The surface that this nanobody covered was mostly loop. An exposed stretch rich in charged side chains ran through the middle, with strands bearing aromatic residues beside it and a proline-rich segment to one side. It belonged to a DUF551 domain-containing protein from Pedobacter.

The target sequence: MKNNMDWTRVEDGLPDREMDLLVCTSTYYIGIGWYYMDTRQWDFEIQKHTEADLGEVTHWMPLPKPPEN

The starting nanobody: EVQLQESGGGLVQAGGSLRLSCAASGRTFLIVIMGWFRQAPGKEREFVAEINLSRGRAYYADSVKGRFTISRDNAKNTVYLQMNSLKPEDTAVYYCAAIVIGDYEFDYWGQGTQVTVSS

Structure prediction before any mutation:
Amino acid sequence: MKNNMDWTRVEDGLPDREMDLLVCTSTYYIGIGWYYMDTRQWDFEIQKHTEADLGEVTHWMPLPKPPEN
Amino acid sequence: EVQLQESGGGLVQAGGSLRLSCAASGRTFLIVIMGWFRQAPGKEREFVAEINLSRGRAYYADSVKGRFTISRDNAKNTVYLQMNSLKPEDTAVYYCAAIVIGDYEFDYWGQGTQVTVSS
Repeated sequence: MKNNMDWTRVEDGLPDREMDLLVCTSTYYIGIGWYYMDTRQWDFEIQKHTEADLGEVTHWMPLPKPPEN
Repeated sequence: EVQLQESGGGLVQAGGSLRLSCAASGRTFLIVIMGWFRQAPGKEREFVAEINLSRGRAYYADSVKGRFTISRDNAKNTVYLQMNSLKPEDTAVYYCAAIVIGDYEFDYWGQGTQVTVSS
């Protein structure tokens, strides 16, 4: 049985690598994002969105492994 | 699975330059980050540099910033480490490493290539 992935709260730790991650924001947007360690800023996969602010990243975790088949 | 093969190591005088290469093979489409580590005798392996393969951004250990440059050639599944202004303390075995999608740590490693910098 596959385990659930664990979210990391940003106050408990920030990524130490710039790589695609699953992120959750304060408005409960969930998507692909990454963290720039040099500027200490988050960024997101640019998608067509509403005009609404997505909020701040509150949680992150690694992307799941791809399925085997 | 992913295999990594380093090349380009050797003996060089202090102040000189070397360029290391790391060719990836196997399921290379899974690789998201490649990097370089080094280990001198009697010391722990230390991070040198890493590069995000899709966005091309690089990160460096403080000890090599301004002297080393990591770069990628995605068409060849290869990364390079250009090492300039070499110092005797850069003497080490240099290892190529990779992170694949779904992992957060470097799980794939090459066998290493020796770099020796003489004074």

Residues are numbered sequentially along each chain, without an antibody numbering scheme. All structures and binding changes here came from a prediction model's assessment of each variant, and none was measured.

At the start, the binder's CDR2 faced target E18 and its acidic neighbors, while CDR3 reached from target R17 across to K65 and P66. Each mutant was built on the best design so far, the current lead, and compared with it.

The first mutant combined E50L and R55V in CDR2 with G102E in CDR3. As far as binding the target goes, the set was predicted to be severely detrimental. The model could not place this binder reliably. Binder E50 had formed a salt bridge with target R17, and binder R55 with target E18 and D20. Hydrophobic replacements cannot pair with those charges, though no single edit could be blamed.

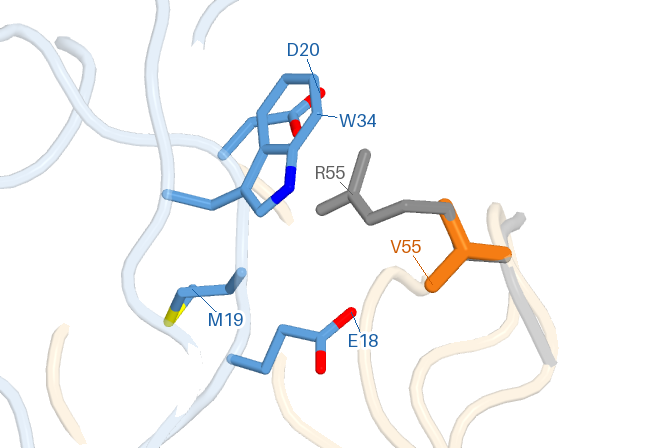
R55V, with the variant laid onto the earlier design's pose, near target E18, M19, D20 and W34 (old side chain gray, new one orange, target residues blue). In every panel, a dashed line is a polar contact in that particular model; the text follows the consensus of the predictions, so the two can differ.

Y59F, in CDR2, was predicted to be neutral for binding. Phenylalanine still rested against target E18 and M37 but lacked the hydroxyl that had hydrogen-bonded to E18. That bond seemed dispensable, as did binder R55's salt bridge to E18, which also disappeared.

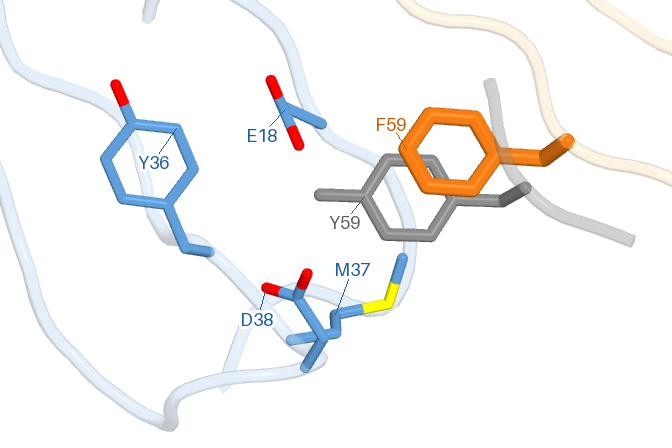
Y59F beside target E18, Y36, M37 and D38.

The Y59H mutant had a predicted target affinity similar to the current lead's. Histidine kept both the hydrogen bond to target E18 and the contact with M37, while binder R55 again let go of E18. The choice of ring appeared to matter little.

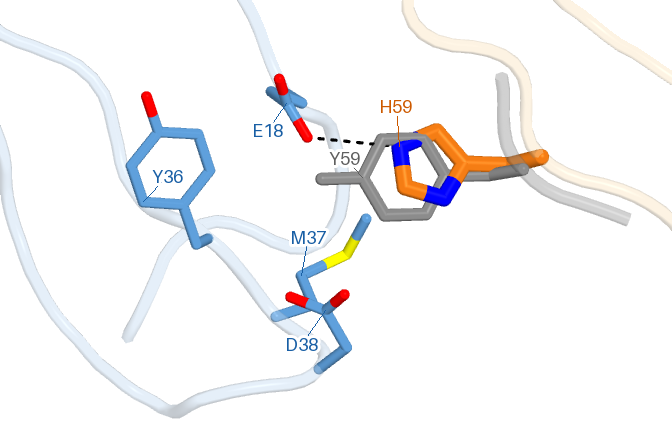
Y59H with target E18, Y36, M37 and D38.

For binding the target, R55L in CDR2 was computed to be detrimental. Arginine had lain against target W34 and paired with E18 and D20, whereas leucine only grazed E18. This acidic patch probably needed a long, positively charged side chain.

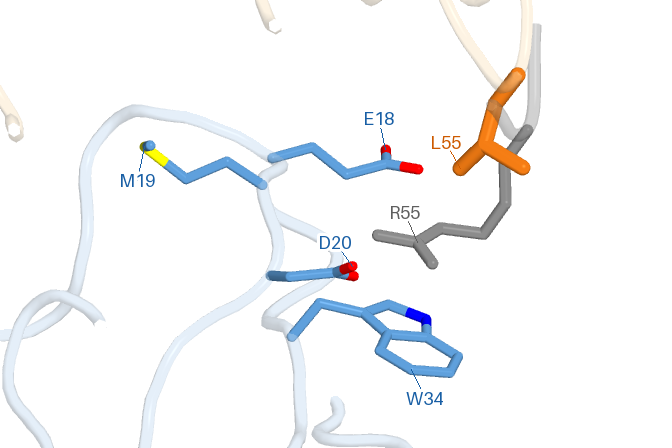
R55L near target E18, M19, D20 and W34.

N52K and Y59R in CDR2, together with E105G in CDR3, were predicted to be highly unfavorable for binding. No dependable bound structure emerged. The edits removed binder side chains that had hydrogen-bonded to target E18 (N52 and Y59) or paired with R17 (E105). Adding positive charge near R17 while removing a countercharge may have contributed.

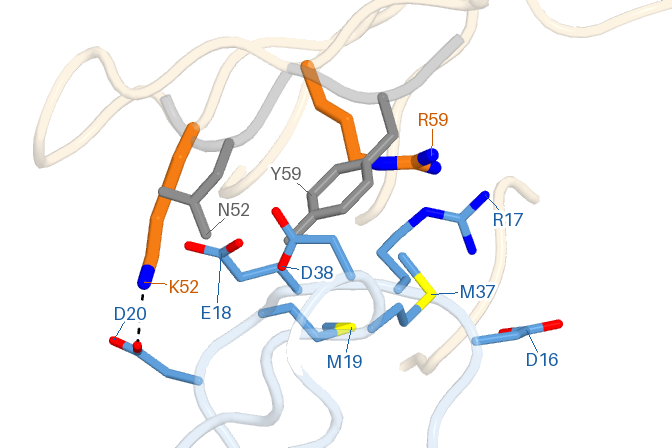
Y59R and N52K alongside target D16, R17, E18, M19, D20, M37 and D38.

The Y59I mutant had a higher predicted affinity and became the current lead. Isoleucine gave up target E18 and M37 and leaned on R17 instead. Elsewhere, binder N52 gained contact with target W34, and binder R55 traded its E18 salt bridge for a hydrogen bond to target Y36. A compact, branched side chain may have let CDR2 settle in a way the rings had not.

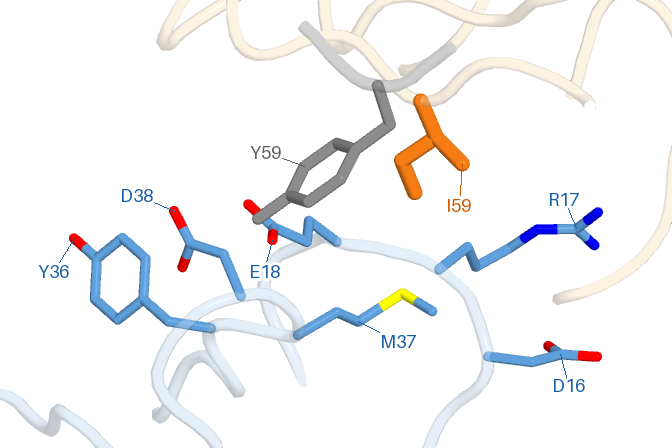
Y59I among target D16, R17, E18, Y36, M37 and D38.

In terms of binding, R57K in CDR2 with D103R and F106V in CDR3 was modelled as detrimental. Lysine preserved the salt bridges to target E18 and D38 but lost touch with Y36. D103R turned an attraction to target K65 into a meeting of like charges, and valine scarcely reached target R17, which phenylalanine had covered. Any of these could have been costly.

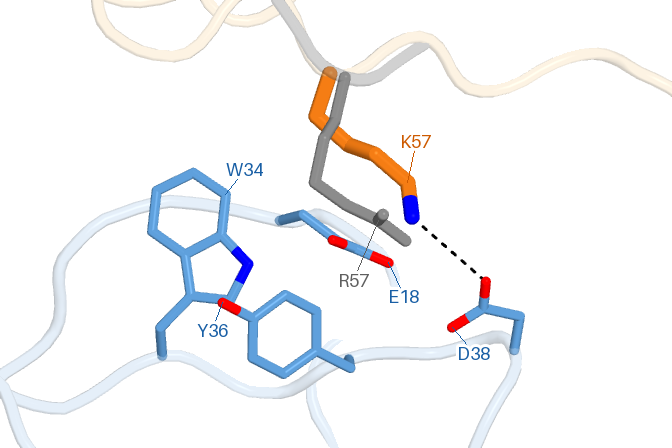
R57K next to target E18, W34, Y36 and D38.

N52V, in CDR2, was predicted to be strongly unfavorable for binding. Asparagine had hydrogen-bonded to the backbone of target E18 and touched W34, and valine did neither. Binder I59 and Y104 also lost their packing against target R17, suggesting that a branched, nonpolar residue here unsettled the wider interface.

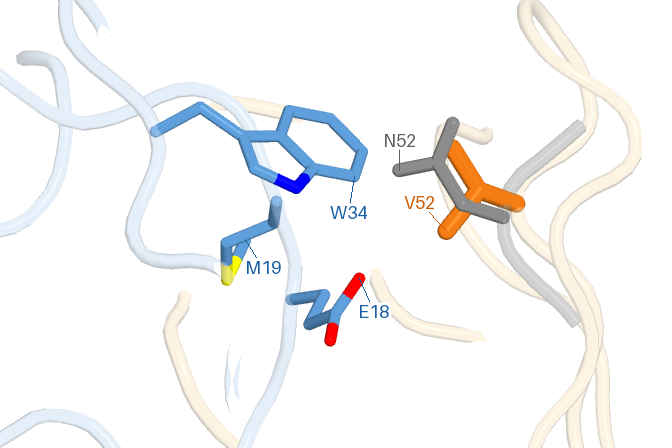
N52V near target E18, M19 and W34.

The mutant carrying R55T in CDR2 plus G102A and F106Y in CDR3 had a far lower predicted affinity. Its position on the target was uncertain. Threonine was probably too short to replace arginine's contacts with target D20, W34 and Y36. Binder G102 had only brushed target P62 through K65, and binder F106 had sat against R17, but the effects of changing them could not be separated out.

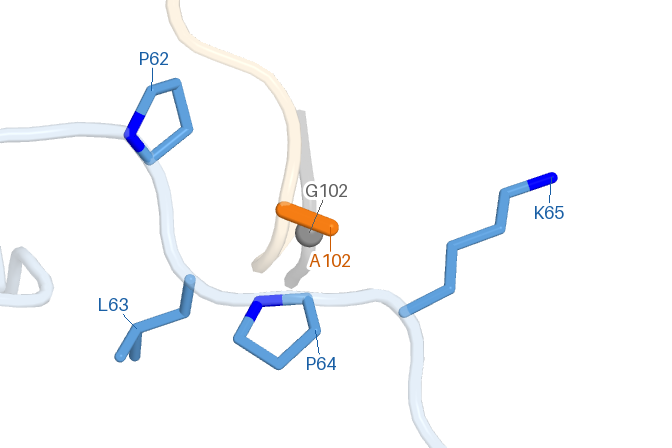
G102A beside target P62, L63, P64 and K65.

As far as binding goes, the CDR3 edits G102Y, D103E and F106L were together predicted to be very detrimental. The new tyrosine met target K65 and P66 and made a backbone hydrogen bond to N3. However, glutamate failed to keep the K65 salt bridge, leucine made only glancing contact with target R17, and binder I101 left P66. The new contacts apparently did not make up for the old ones.

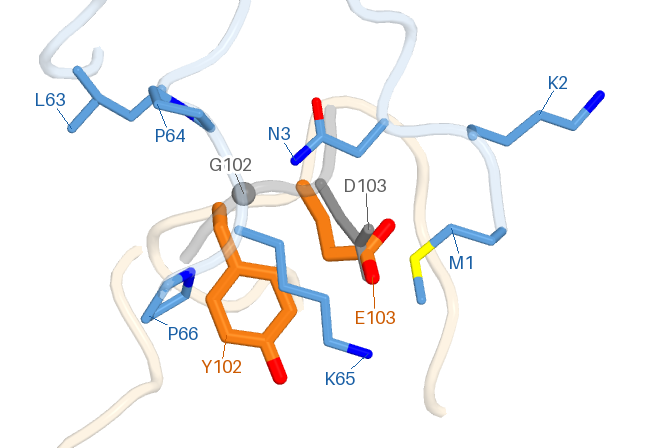
G102Y and D103E with target M1, K2, N3, L63, P64, K65 and P66.

I101V, in CDR3, was expected to be neutral for binding. Valine sat against target P66 as isoleucine had, so this small hydrophobic contact seemed not to need the extra carbon.

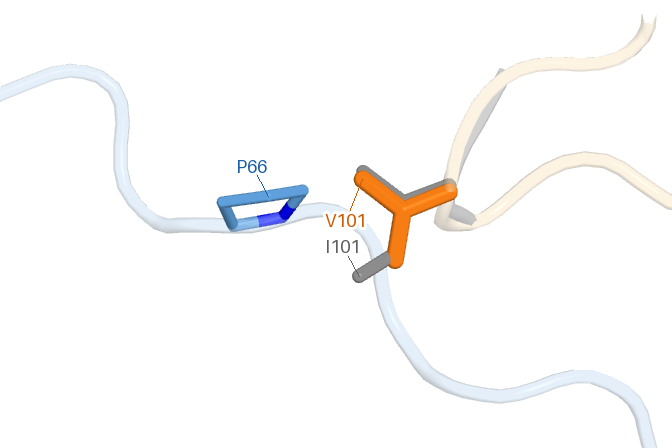
I101V next to target P66.

The F29S mutant, altered in CDR1, had about the same predicted affinity as the current lead. Neither side chain made lasting contact with the target, which probably explained why so large a chemical change counted for so little.

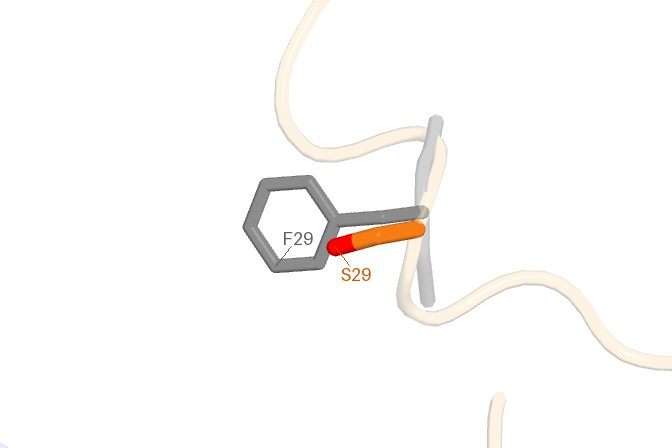
F29S, with no target residue close enough to be drawn.

Where target binding was concerned, I99L in CDR3 was computed to be neutral. Leucine kept the contact with target R17, and binder V32 picked up one with M19, to no evident benefit. The current lead still carried only Y59I.

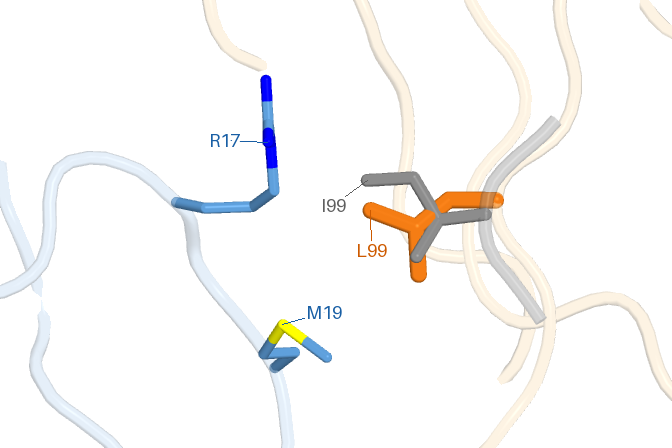
I99L beside target R17 and M19.

R55Y was predicted to be unfavorable for binding. Tyrosine offered target D20 a hydrogen bond in place of a salt bridge and lost the contacts with W34 and Y36. As with leucine, an uncharged residue seemed a poor substitute for this CDR2 arginine.

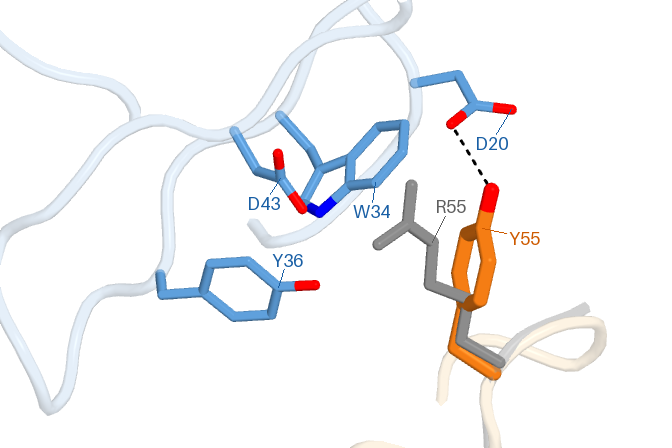
R55Y with target D20, W34, Y36 and D43.

The Y104D mutant, changed in CDR3, had a much lower predicted affinity. The model found no convincing way to seat it. Tyrosine had hydrogen-bonded to target D16 and the R17 backbone while nestling among R17, M19, L21, W60 and P62. Aspartate would likely leave that largely hydrophobic hollow unfilled and put a negative charge near D16.

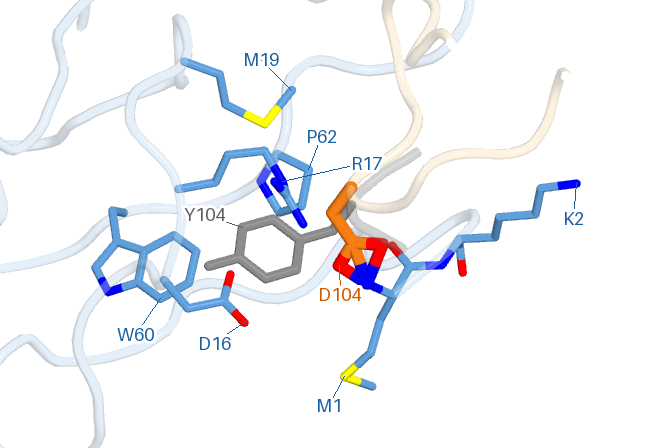
Y104D among target M1, K2, D16, R17, M19, W60 and P62.

For binding the target, I33F in CDR1 was modelled as sharply detrimental. Phenylalanine added target E18 to the R17 and M19 contacts that isoleucine had made. Yet binder N52, R55 and I59 lost their respective contacts with target W34, Y36 and R17, as though the bulky ring had wedged CDR2 away.

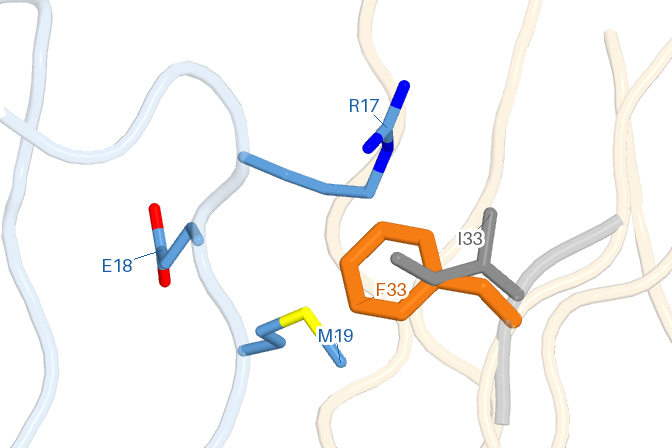
I33F against target R17, E18 and M19.

N52H was predicted to be unfavorable for binding. Histidine touched target M19 and W34 but dropped the hydrogen bond to the E18 backbone, and neighboring binder residues R57 and I59 shifted their contacts. The ring may have been too large for this part of CDR2.

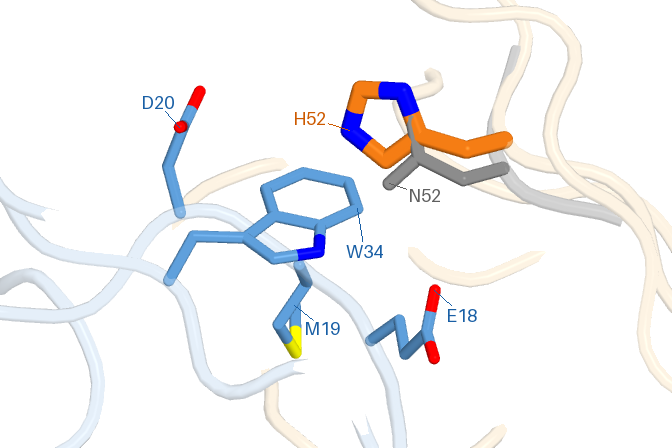
N52H near target E18, M19, D20 and W34.

The mutant combining F29S and I33V in CDR1 with N52S in CDR2 had a higher predicted affinity and became the current lead, with all three edits carried forward. Binder S29 stayed clear of the target, V33 kept target M19 but released R17, and S52 kept target W34 without the E18 hydrogen bond. The contacts alone did not explain the gain. F29S had been neutral by itself, so smaller side chains at 33, 52 or both may have allowed a better fit. The missing hydrogen bond was therefore unlikely to be the whole problem with N52V and N52H.

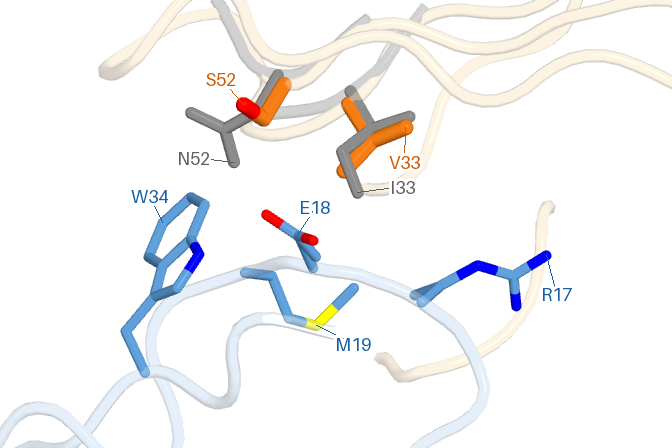
N52S and I33V with target R17, E18, M19 and W34.

On this background, I99L was again predicted to be neutral as far as binding goes, and it was not kept. Both isomers lay against target R17 and M19, so this CDR3 site seemed indifferent to where the side chain branched.

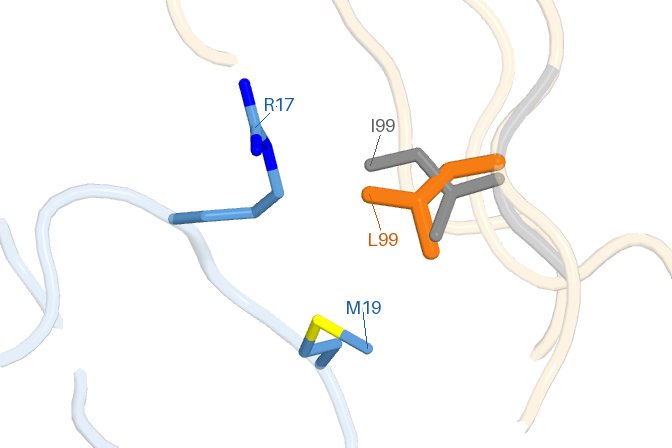
I99L alongside target R17 and M19.

The best design overall carried F29S, I33V, N52S and Y59I. Its predicted binding was far better than the starting nanobody's, although confidence in the modelled interface was only moderate.

The final sequence: EVQLQESGGGLVQAGGSLRLSCAASGRTSLIVVMGWFRQAPGKEREFVAEISLSRGRAIYADSVKGRFTISRDNAKNTVYLQMNSLKPEDTAVYYCAAIVIGDYEFDYWGQGTQVTVSS

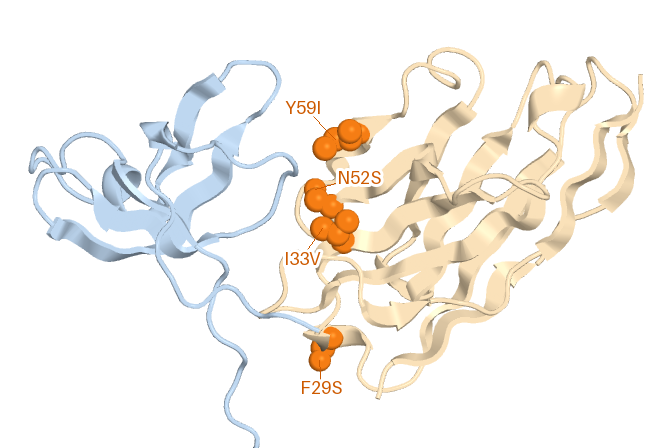
The whole final complex, with the target pale blue, the binder pale orange and the side chains that differ from the start as orange spheres.

For this target, the predictions favored a binder that filled the hollow by M19, L21, W60 and P62 with a tyrosine at 104, which also hydrogen-bonded to D16 and R17. They favored arginine at binder position 55, which in the final model reached target W34, Y36 and D43. Target R17 was surrounded by the binder's acidic E50 and E105 and hydrophobic I59, I99 and F106. Binder R57 paired with target E18 and D38, and binder D103 with target K65. Those charge pairs, like F106, were only changed in combinations, so their individual worth remained uncertain.

Elsewhere, the predictions favored compact side chains: isoleucine over a ring at binder position 59, and valine at 33 together with serine at 52. Position 29 tolerated serine, and 99 and 101 accepted similar aliphatic residues. The changes to avoid were aspartate at 104, uncharged replacements at 55, a bulky ring at 33, and valine or histidine at 52.